The target was the type III secretion chaperone SycN from Verrucomicrobiota.

Target sequence: MTDEIQTFGENIGIPGLAFNKHGVIHLSIENVGELFFETNENHLLIYLLKDYAHDTDSLLWKALNLSHTTTFDFNRLFNPILTENNFLGFLFRFNKNDLQLPDIYKALDQLKELHDLCKIP

Starting nanobody (VHH), numbered sequentially along the chain: QVQLQESGGGLVQPGGSLRLSCAASGSIGIILVDGWYRQAPGKQRELVAAISSRGSTEYADSVKGRFTISRDNAKNTVYLQMNSLKPEDTAVYYCTAALSSSRFFYWGQGTQVTVSS

Structure prediction before any mutation:
């Protein structure tokens, strides 16, 4: 898992990408959003948040619907996230021991797709 | 450590009313959003109603005008008032909540609503 995260960081131009003391990596990516990697005892969480400002509540309904209608289409479990400062997004959970570098790229593509689907009327 | 418990389900005649409750307990923090989903036998779970921490509400088209979601923040309880019930409303109803203390949604165990003559 650590080698995969470090390789991902090198591929995007951030050598030495590592979790902080709270087990979190936070990347602010222009035109993409706030990307997080978060580790706990057995899992890695990958989530992408965006500030939709006053649109957050209307998009929340779409996000809740996507989490229950598209799970099988993506062949993985995910859930929406809403933060106290009204950032909205989606989260994927991985087993640390099974994580491969292609899984990270696929998750990022799917996270971007979920945000795009949220915006479709 | 966080638990959601639904109550208020039961058997009711068409045209009748029920009020579902969902109480949250444990290390809750702030409730960011509450929702009600339902699942009828052999069907996919569907979102019925949601209410944000700011009180903004949304409903599925099939229940608009008949169902009302509300929340009592002092009791950490969300309600679903269901009026003009139809046989097609028969399902297990689940509450869910997003909390500031977690990245995951929490789910209740479900309460059965049966609308039958």
């Amino acid at each position: 898992m650590t080698d995969e995260i470090q390789t991902f960081g090198e591929n995007i131009g951030i050598p030495g990408l590592a979790f902080n003391k709270h087990g979190v990596i936070h990347l602010s990516i222009e035109n993409v959003g706030e990307l997080f990697f978060e580790t706990n005892e057995n899992h890695l969480l990958i989530y992408l948040l965006k500030d939709y400002a006053h649109d957050t509540d209307s998009l929340l309904w779409k996000a809740l619907n996507l989490s229950h209608t598209t799970t099988f289409d993506f062949n993985r479990l995910f859930n929406p996230i809403l933060t106290e400062n009204n950032f909205l997004g989606f989260l994927f959970r991985f087993n640390k021991n099974d994580l491969q570098l292609p899984d990270i790229y696929k998750a990022l593509d799917q996270l971007k797709e979920l945000h795009d689907l949220c915006k479709i009327p | 450590q966080v638990q959601l418990q639904e109550s208020g389900g039961g058997l009711v005649q068409p045209g009748g009313s029920l009020r579902l409750s969902c109480a949250a307990s444990g290390s809750i923090g702030i409730i960011l959003v509450d929702g009600w989903y339902r699942q009828a036998p052999g069907k996919q779970r569907e979102l019925v109603a949601a209410i944000s921490s700011r009180g903004s509400t949304e409903y599925a088209d099939s229940v608009k005008g008949r169902f009302t979601i509300s929340r009592d923040n002092a009791k950490n309880t969300v309600y679903l008032q269901m009026n003009s019930l139809k046989p097609e409303d028969t399902a297990v109803y689940y509450c869910t909540a997003a909390l500031s203390s977690s990245r995951f949604f929490y789910w209740g165990q479900g309460t059965q609503v049966t609308v039958s003559s």

All structures and mutational effects were predicted by computation, and none was measured experimentally.

## Design 1

Arg54Asn/Phe105Val was introduced into the starting nanobody, the initial baseline, and predicted affinity worsened sharply. In the baseline, CDR2 residue Arg54 formed a salt bridge with target Asp57 and a hydrogen bond to target Asn86, while CDR3 residue Phe105 lay against target Leu64 and Pro80. The variant could not be placed reliably on the target, so its contacts were unknown. Loss of the charge pair, the aromatic packing or both may have been responsible.

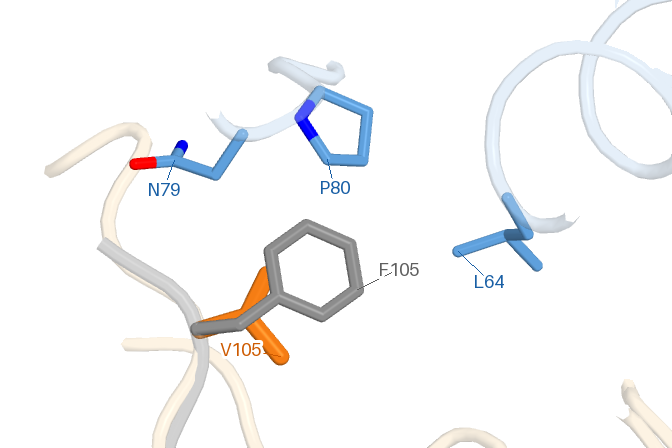
Phe105Val, overlaid on the baseline pose near target Leu64, Asn79 and Pro80, with the old side chain gray, the new one orange and target residues blue. The close-ups each come from a single predicted structure, whose polar contacts are dashed; a bond that most other predictions lack is treated as absent in the text.

## Design 2

Ile30Leu/Glu58Asn left predicted binding essentially as it was, and the baseline was retained. In CDR1, Leu30 rested against target Glu84, which Ile30 had only grazed. In CDR2, Asn58 contacted target Trp61 as glutamate had, suggesting that this contact did not require a negative charge.

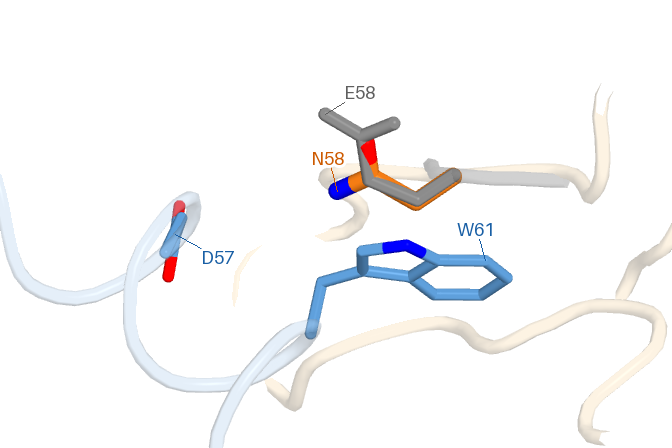
Glu58Asn beside target Asp57 and Trp61.

## Design 3

Glu58Phe/Ala98Leu represented a predicted gain for binding and became the baseline. Binder Phe58 preserved the contact with target Trp61, now offering an aromatic ring to the indole. In CDR3, Leu98 reached target Ile81 and Leu82, whereas alanine had made no persistent contact. Binder Ser56 also acquired a hydrogen bond to target Asp57. Greater burial of nonpolar surface plausibly explained the gain, although neither mutation was tested alone.

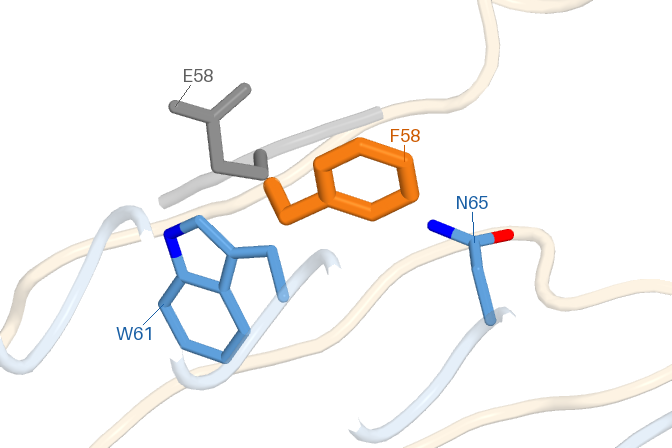
Glu58Phe beside target Trp61 and Asn65.

## Design 4

Variant Ser52Arg behaved in the model as an improved binder and was carried forward. The short CDR2 serine had only brushed target Asp57 and Trp61. Arginine formed a salt bridge with target Asp57, lay against target Leu60 and hydrogen-bonded to target Asn86, although binder Ser56 lost its packing against that aspartate. The site appeared to suit a long side chain whose aliphatic stem could cover nonpolar surface while its charged tip reached polar partners.

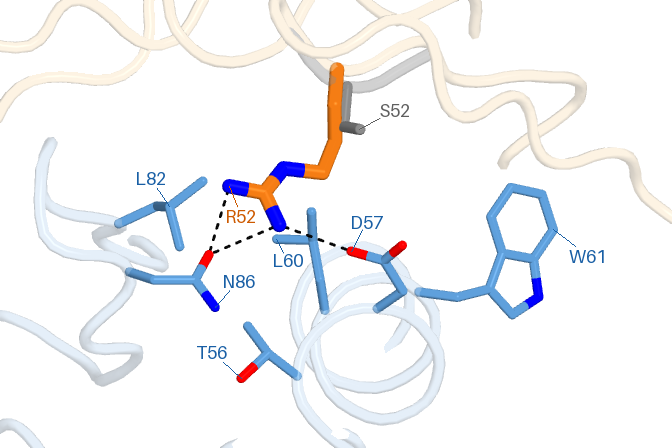
Ser52Arg among target Asp57, Leu60, Trp61, Leu82 and Asn86.

## Design 5

The Phe105Arg variant was predicted to bind about as well as the baseline and was not adopted. Binder Phe105 had covered target Leu64, Asn79 and Pro80. Arginine gave up the leucine contact, kept the others and added a hydrogen bond to target Ser67. The new polar interaction may have offset the lost hydrophobic packing.

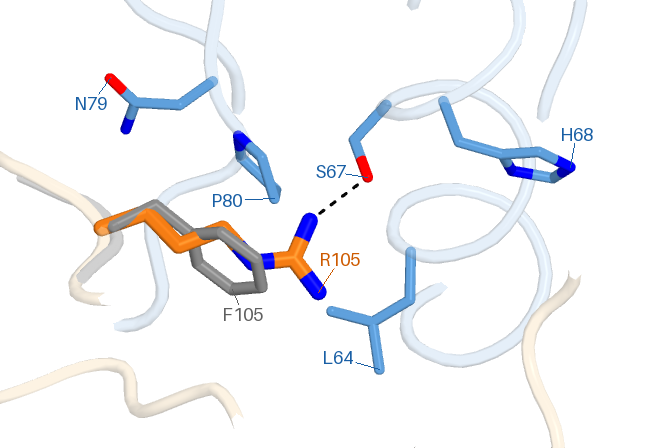
Phe105Arg near target Leu64, Ser67, Asn79 and Pro80.

## Design 6

With Ser100Ala/Phe104Val, computed affinity was maintained, and the baseline stood. In CDR3, Ala100 contacted target Glu84 as serine had. Binder Phe104 had rested on target Leu45 and Arg93, whereas valine only skimmed the arginine, and binder Val33 lost its packing against target Leu60. Neither the serine hydroxyl nor the phenyl ring therefore seemed essential.

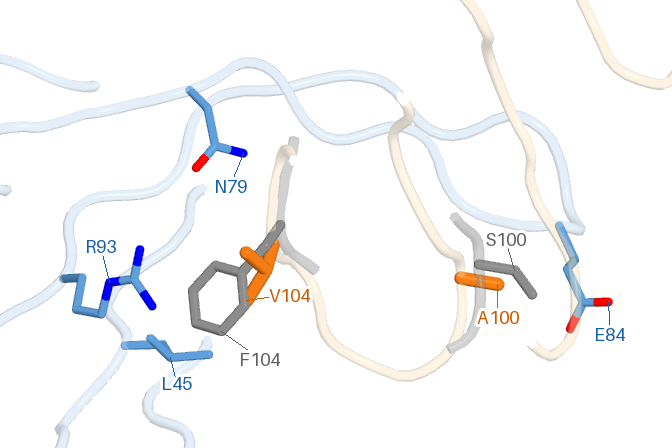
Ser100Ala/Phe104Val with target Leu45, Asn79, Glu84 and Arg93.

## Design 7

Arg54His had no appreciable effect on modelled binding and was not kept. In this baseline, binder Arg54 made only marginal contact with target Asn86, and histidine found no steady partner. With binder Arg52 now paired with target Asp57, the charge at position 54 was probably dispensable.

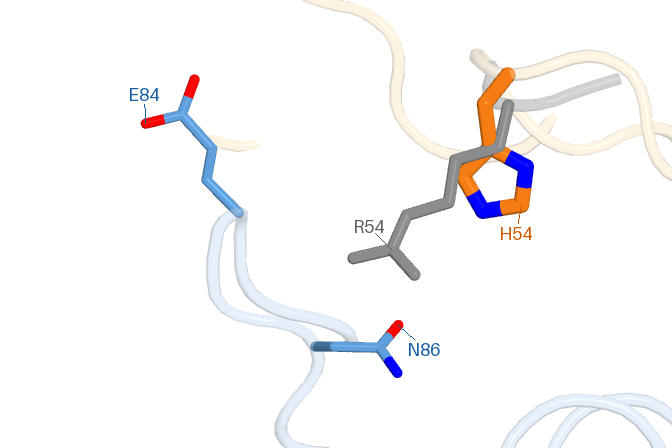
Arg54His near target Glu84 and Asn86.

## Design 8

Leu32Val/Arg52Ile amounted to a predicted loss for binding and was discarded. CDR1 residue Leu32 had spanned target Leu82, Thr83 and Glu84, but the shorter valine reached only Leu82. Binder Ile52 still lay against target Asp57 and Leu60, yet could form neither the salt bridge to the aspartate nor the hydrogen bond to target Asn86. Both the reduced reach and the missing polar interactions could have contributed.

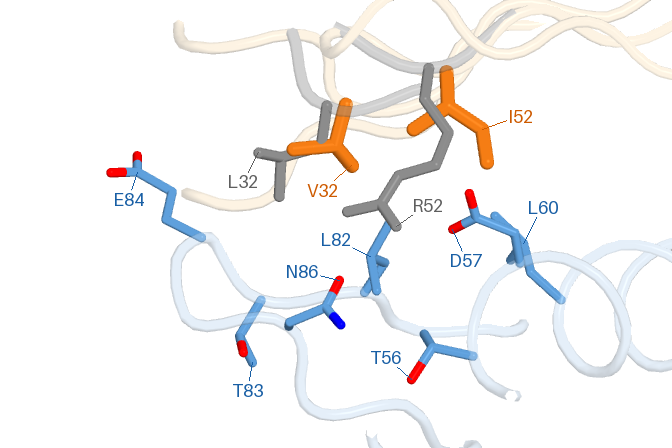
Leu32Val/Arg52Ile with target Asp57, Leu60, Leu82, Thr83, Glu84 and Asn86.

## Design 9

Variant Val33Ala/Asp34Asn emerged as a better predicted binder and became the baseline. The contacts of these CDR1 residues did not explain the result: Ala33 only grazed target Leu60 and Leu82, where valine had packed against Leu60, and position 34 had no stable target contact before or after.

Elsewhere, binder Arg52 gained packing against target Asp57, Trp61 and Leu82, while binder Leu47 and Phe58 lost contact with target Trp61 and Asp57, respectively. The smaller side chain or the removal of a charge may have let the interface settle differently around Arg52.

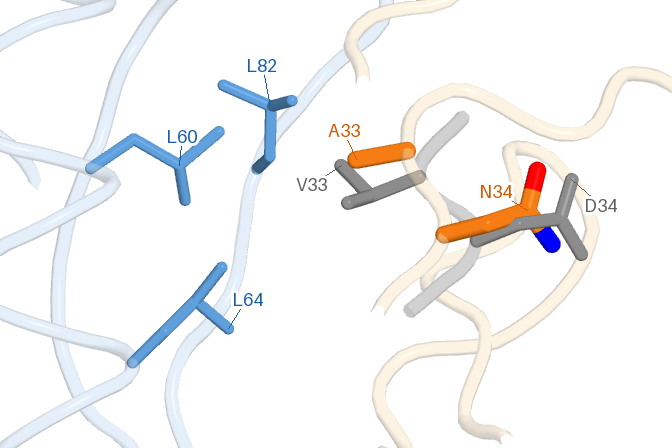
Val33Ala/Asp34Asn near target Leu60, Leu64 and Leu82.

## Design 10

The Arg103Tyr/Phe104Leu variant was predicted to bind less well and was set aside. CDR3 residue Arg103 had formed a salt bridge with target Glu38 and a hydrogen bond to target Tyr47, while lying along target Leu45, Tyr47 and Leu91. Tyrosine retained a backbone hydrogen bond to target Asn79 and packed against target Tyr47, Ile81 and Leu91, but lost the polar side-chain interactions.

Binder Leu104 made no steady contact at an already peripheral position, and binder Arg45 lost its backbone hydrogen bond to target His68. Because valine had been tolerated at position 104, removal of Arg103 was the likelier cause, though it was not isolated.

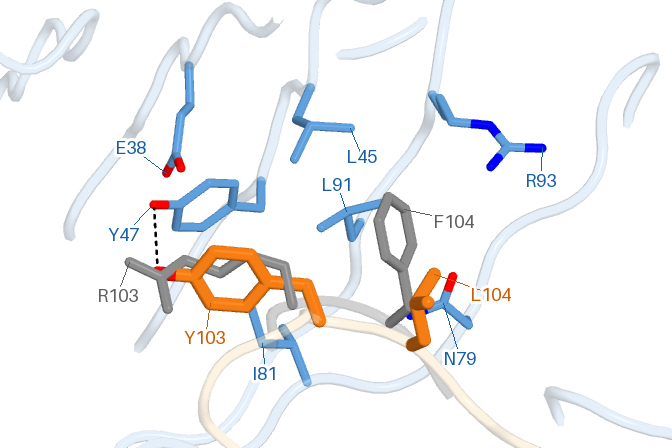
Arg103Tyr/Phe104Leu with target Glu38, Leu45, Tyr47, Asn79, Ile81 and Leu91.

## Design 11

On introduction of Ile30Glu/Arg52Trp, predicted affinity fell steeply, and the baseline was unchanged. No reliable bound arrangement was obtained. Tryptophan could not reproduce the salt bridge between binder Arg52 and target Asp57, and may have fitted poorly among target Leu60, Trp61 and Leu82. Binder Glu30 might also have repelled target Glu84, which isoleucine had lightly touched.

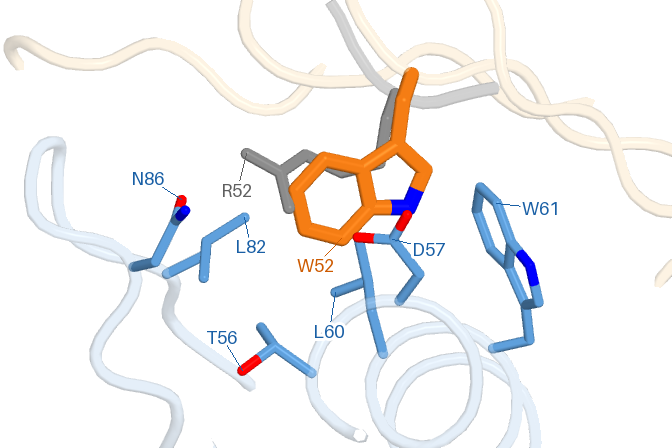
Arg52Trp with target Asp57, Leu60, Trp61, Leu82 and Asn86.

## Design 12

Thr57Tyr left computed binding much the same and was not carried forward. Threonine and tyrosine at this CDR2 position both made only glancing contact with target Trp61, so the larger ring apparently found little additional surface to cover.

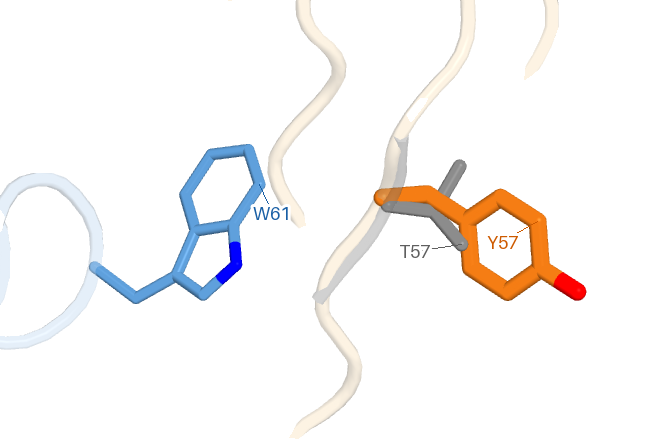
Thr57Tyr beside target Trp61.

## Design 13

Leu32Arg/Leu98Val constituted a large predicted loss for binding and was rejected. Binder Arg32 kept contact with target Leu82 but not with Thr83 or Glu84, and binder Arg52 no longer packed against that leucine. Binder Val98 touched target Leu64, Pro80 and Ile81, whereas Leu98 in this baseline rested only on Pro80. The lost contacts suggested that a charge at position 32 was poorly accommodated beside a hydrophobic target residue and the binder's own Arg52, although a cost from Val98 could not be excluded.

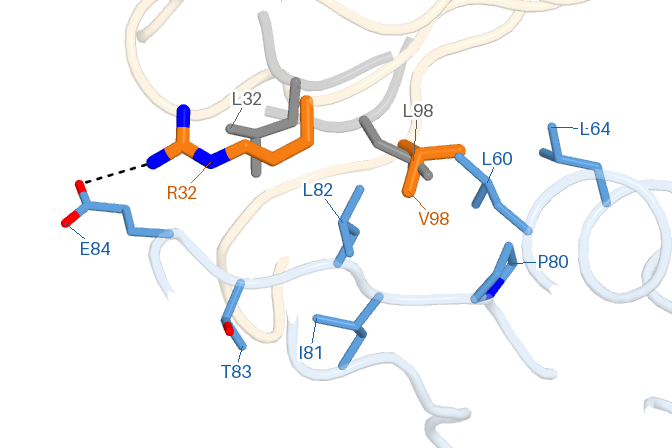
Leu32Arg/Leu98Val with target Leu64, Pro80, Ile81, Leu82, Thr83 and Glu84.

## Design 14

Variant Phe58Tyr/Leu98Ile was modelled as roughly equivalent to the baseline, which was retained. Binder Tyr58 stayed against target Trp61 and added a hydrogen bond to target Asn65. At binder position 98, packing shifted from target Pro80 to Leu82. Both positions appeared to tolerate conservative replacement, and the added hydrogen bond brought no evident net benefit.

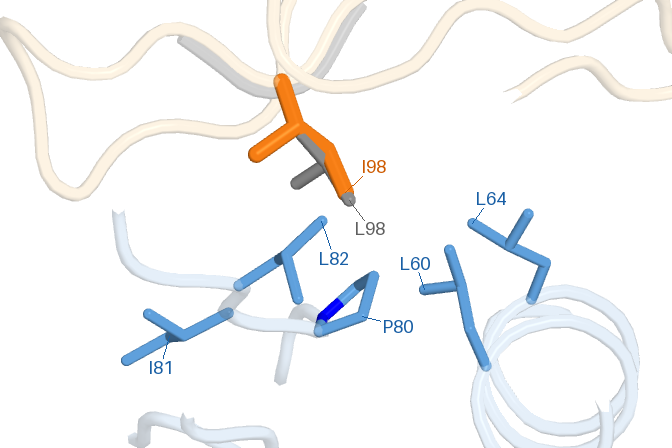
Leu98Ile near target Pro80, Ile81 and Leu82.

## Design 15

The Ile30Arg/Ala33Trp variant was expected to bind far more weakly and was dropped. Binder Arg30 formed a salt bridge with target Glu84, and binder Trp33 packed against target Leu60 and Leu64, both replacing marginal contacts. Binder Leu47 also gained contact with target Trp61, as did binder Phe58 with target Asp57 and Ser58.

However, framework Tyr37 lost its hydrogen bond to the backbone of target Leu64, and binder Arg52 lost its packing against target Leu60 and Trp61. The bulky indole may have displaced interactions more valuable than those gained, but its effect was not separated from that of Arg30.

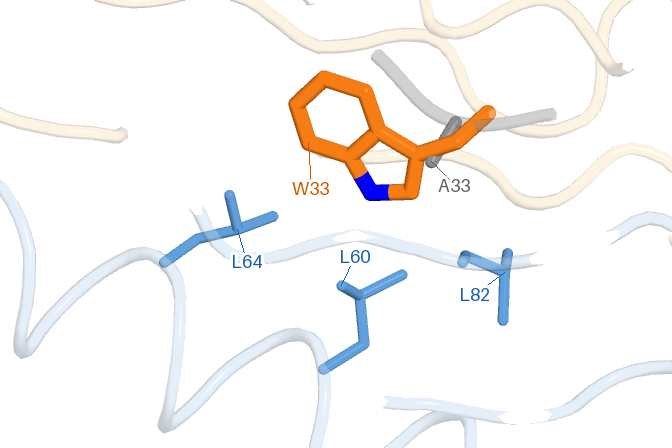
Ala33Trp among target Leu60, Leu64 and Leu82.

## Design 16

With Thr57Lys/Phe105Gly, modelled affinity worsened, and the baseline was kept. Binder Gly105 barely reached target Asn79, leaving behind the packing of phenylalanine against target Leu64, Asn79 and Pro80. Binder Lys57 lost the faint contact of threonine with target Trp61.

Binder Leu47 and Phe58 regained contact with target Trp61 and Asp57, respectively, but binder Arg52 parted from that tryptophan and binder Arg45 lost its backbone hydrogen bond to target His68. Removal of the side chain at position 105 seemed the more probable cause, given the peripheral location of binder position 57.

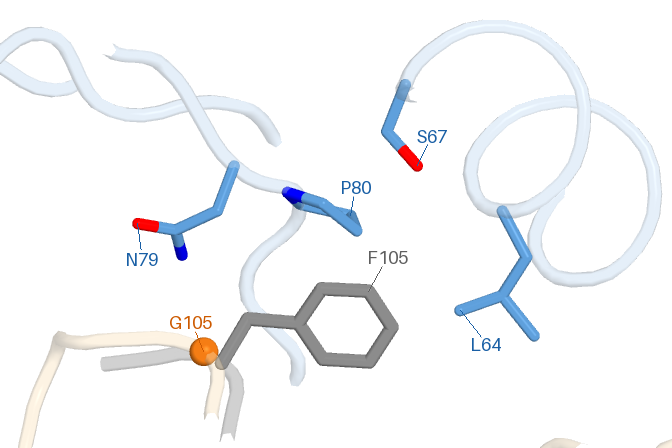
Phe105Gly near target Leu64, Ser67, Asn79 and Pro80.

## Design 17

Ser100Lys weakened predicted binding and was not adopted. Lysine preserved the contact of serine with target Glu84 and added a salt bridge to it, while binder Arg52 lost packing against target Asp57. The local contacts did not account for the decline. An exposed charge pair may have repaid too little of the cost of desolvating and ordering a flexible side chain.

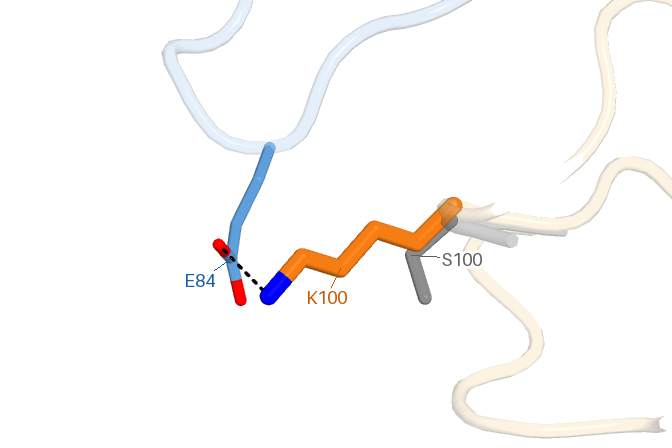
Ser100Lys beside target Glu84.

## Final design and target preferences

Design 9 was the best overall. It carried Val33Ala/Asp34Asn/Ser52Arg/Glu58Phe/Ala98Leu, had a confidently modelled interface and was predicted to bind far better than the starting nanobody.

Final sequence: QVQLQESGGGLVQPGGSLRLSCAASGSIGIILANGWYRQAPGKQRELVAAIRSRGSTFYADSVKGRFTISRDNAKNTVYLQMNSLKPEDTAVYYCTALLSSSRFFYWGQGTQVTVSS

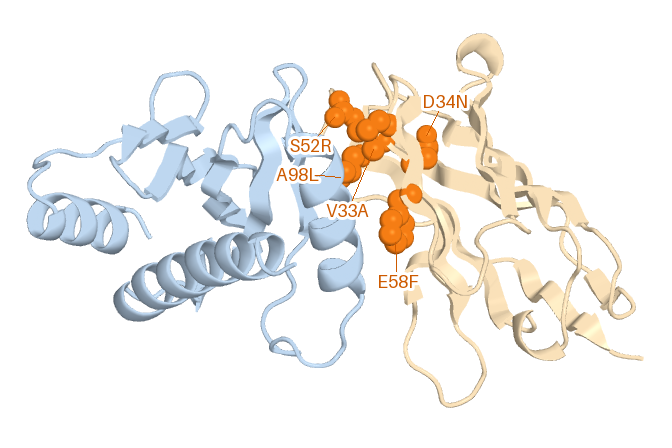
The final complex, with the target pale blue, the binder pale orange and side chains that differ from the start shown as orange spheres.

The predictions favored a binder that covered the nonpolar surface of target Leu60, Trp61, Leu64, Pro80 and Leu82 and paired arginines with nearby acids. Binder Arg52, facing target Asp57 and Asn86, was the only improvement isolated by a single mutation. Binder Arg103, facing target Glu38 and Tyr47, appeared to play a similar role. Framework Tyr37, Arg45 and Leu47 met the target helix bearing Leu64 and His68, but were never varied.

Largely on the evidence of paired mutations, the predictions also favored leucine at binder position 32, a small residue at 33 with a neutral one at 34, an aromatic ring at 58, and leucine or isoleucine at 98. Position 105 appeared to need a large side chain, with phenylalanine and arginine both serving. Positions 57 and 104 tolerated some change, as did 54 once Arg52 was present.

Designs were disfavored when they replaced binder Arg52 or Arg103, shortened or charged position 32, placed tryptophan at 33, or truncated position 105. New salt bridges to target Glu84 arose only in designs with weaker predicted binding, so the predictions favored preserving the packing around binder Arg52 over adding a charge pair at that loop.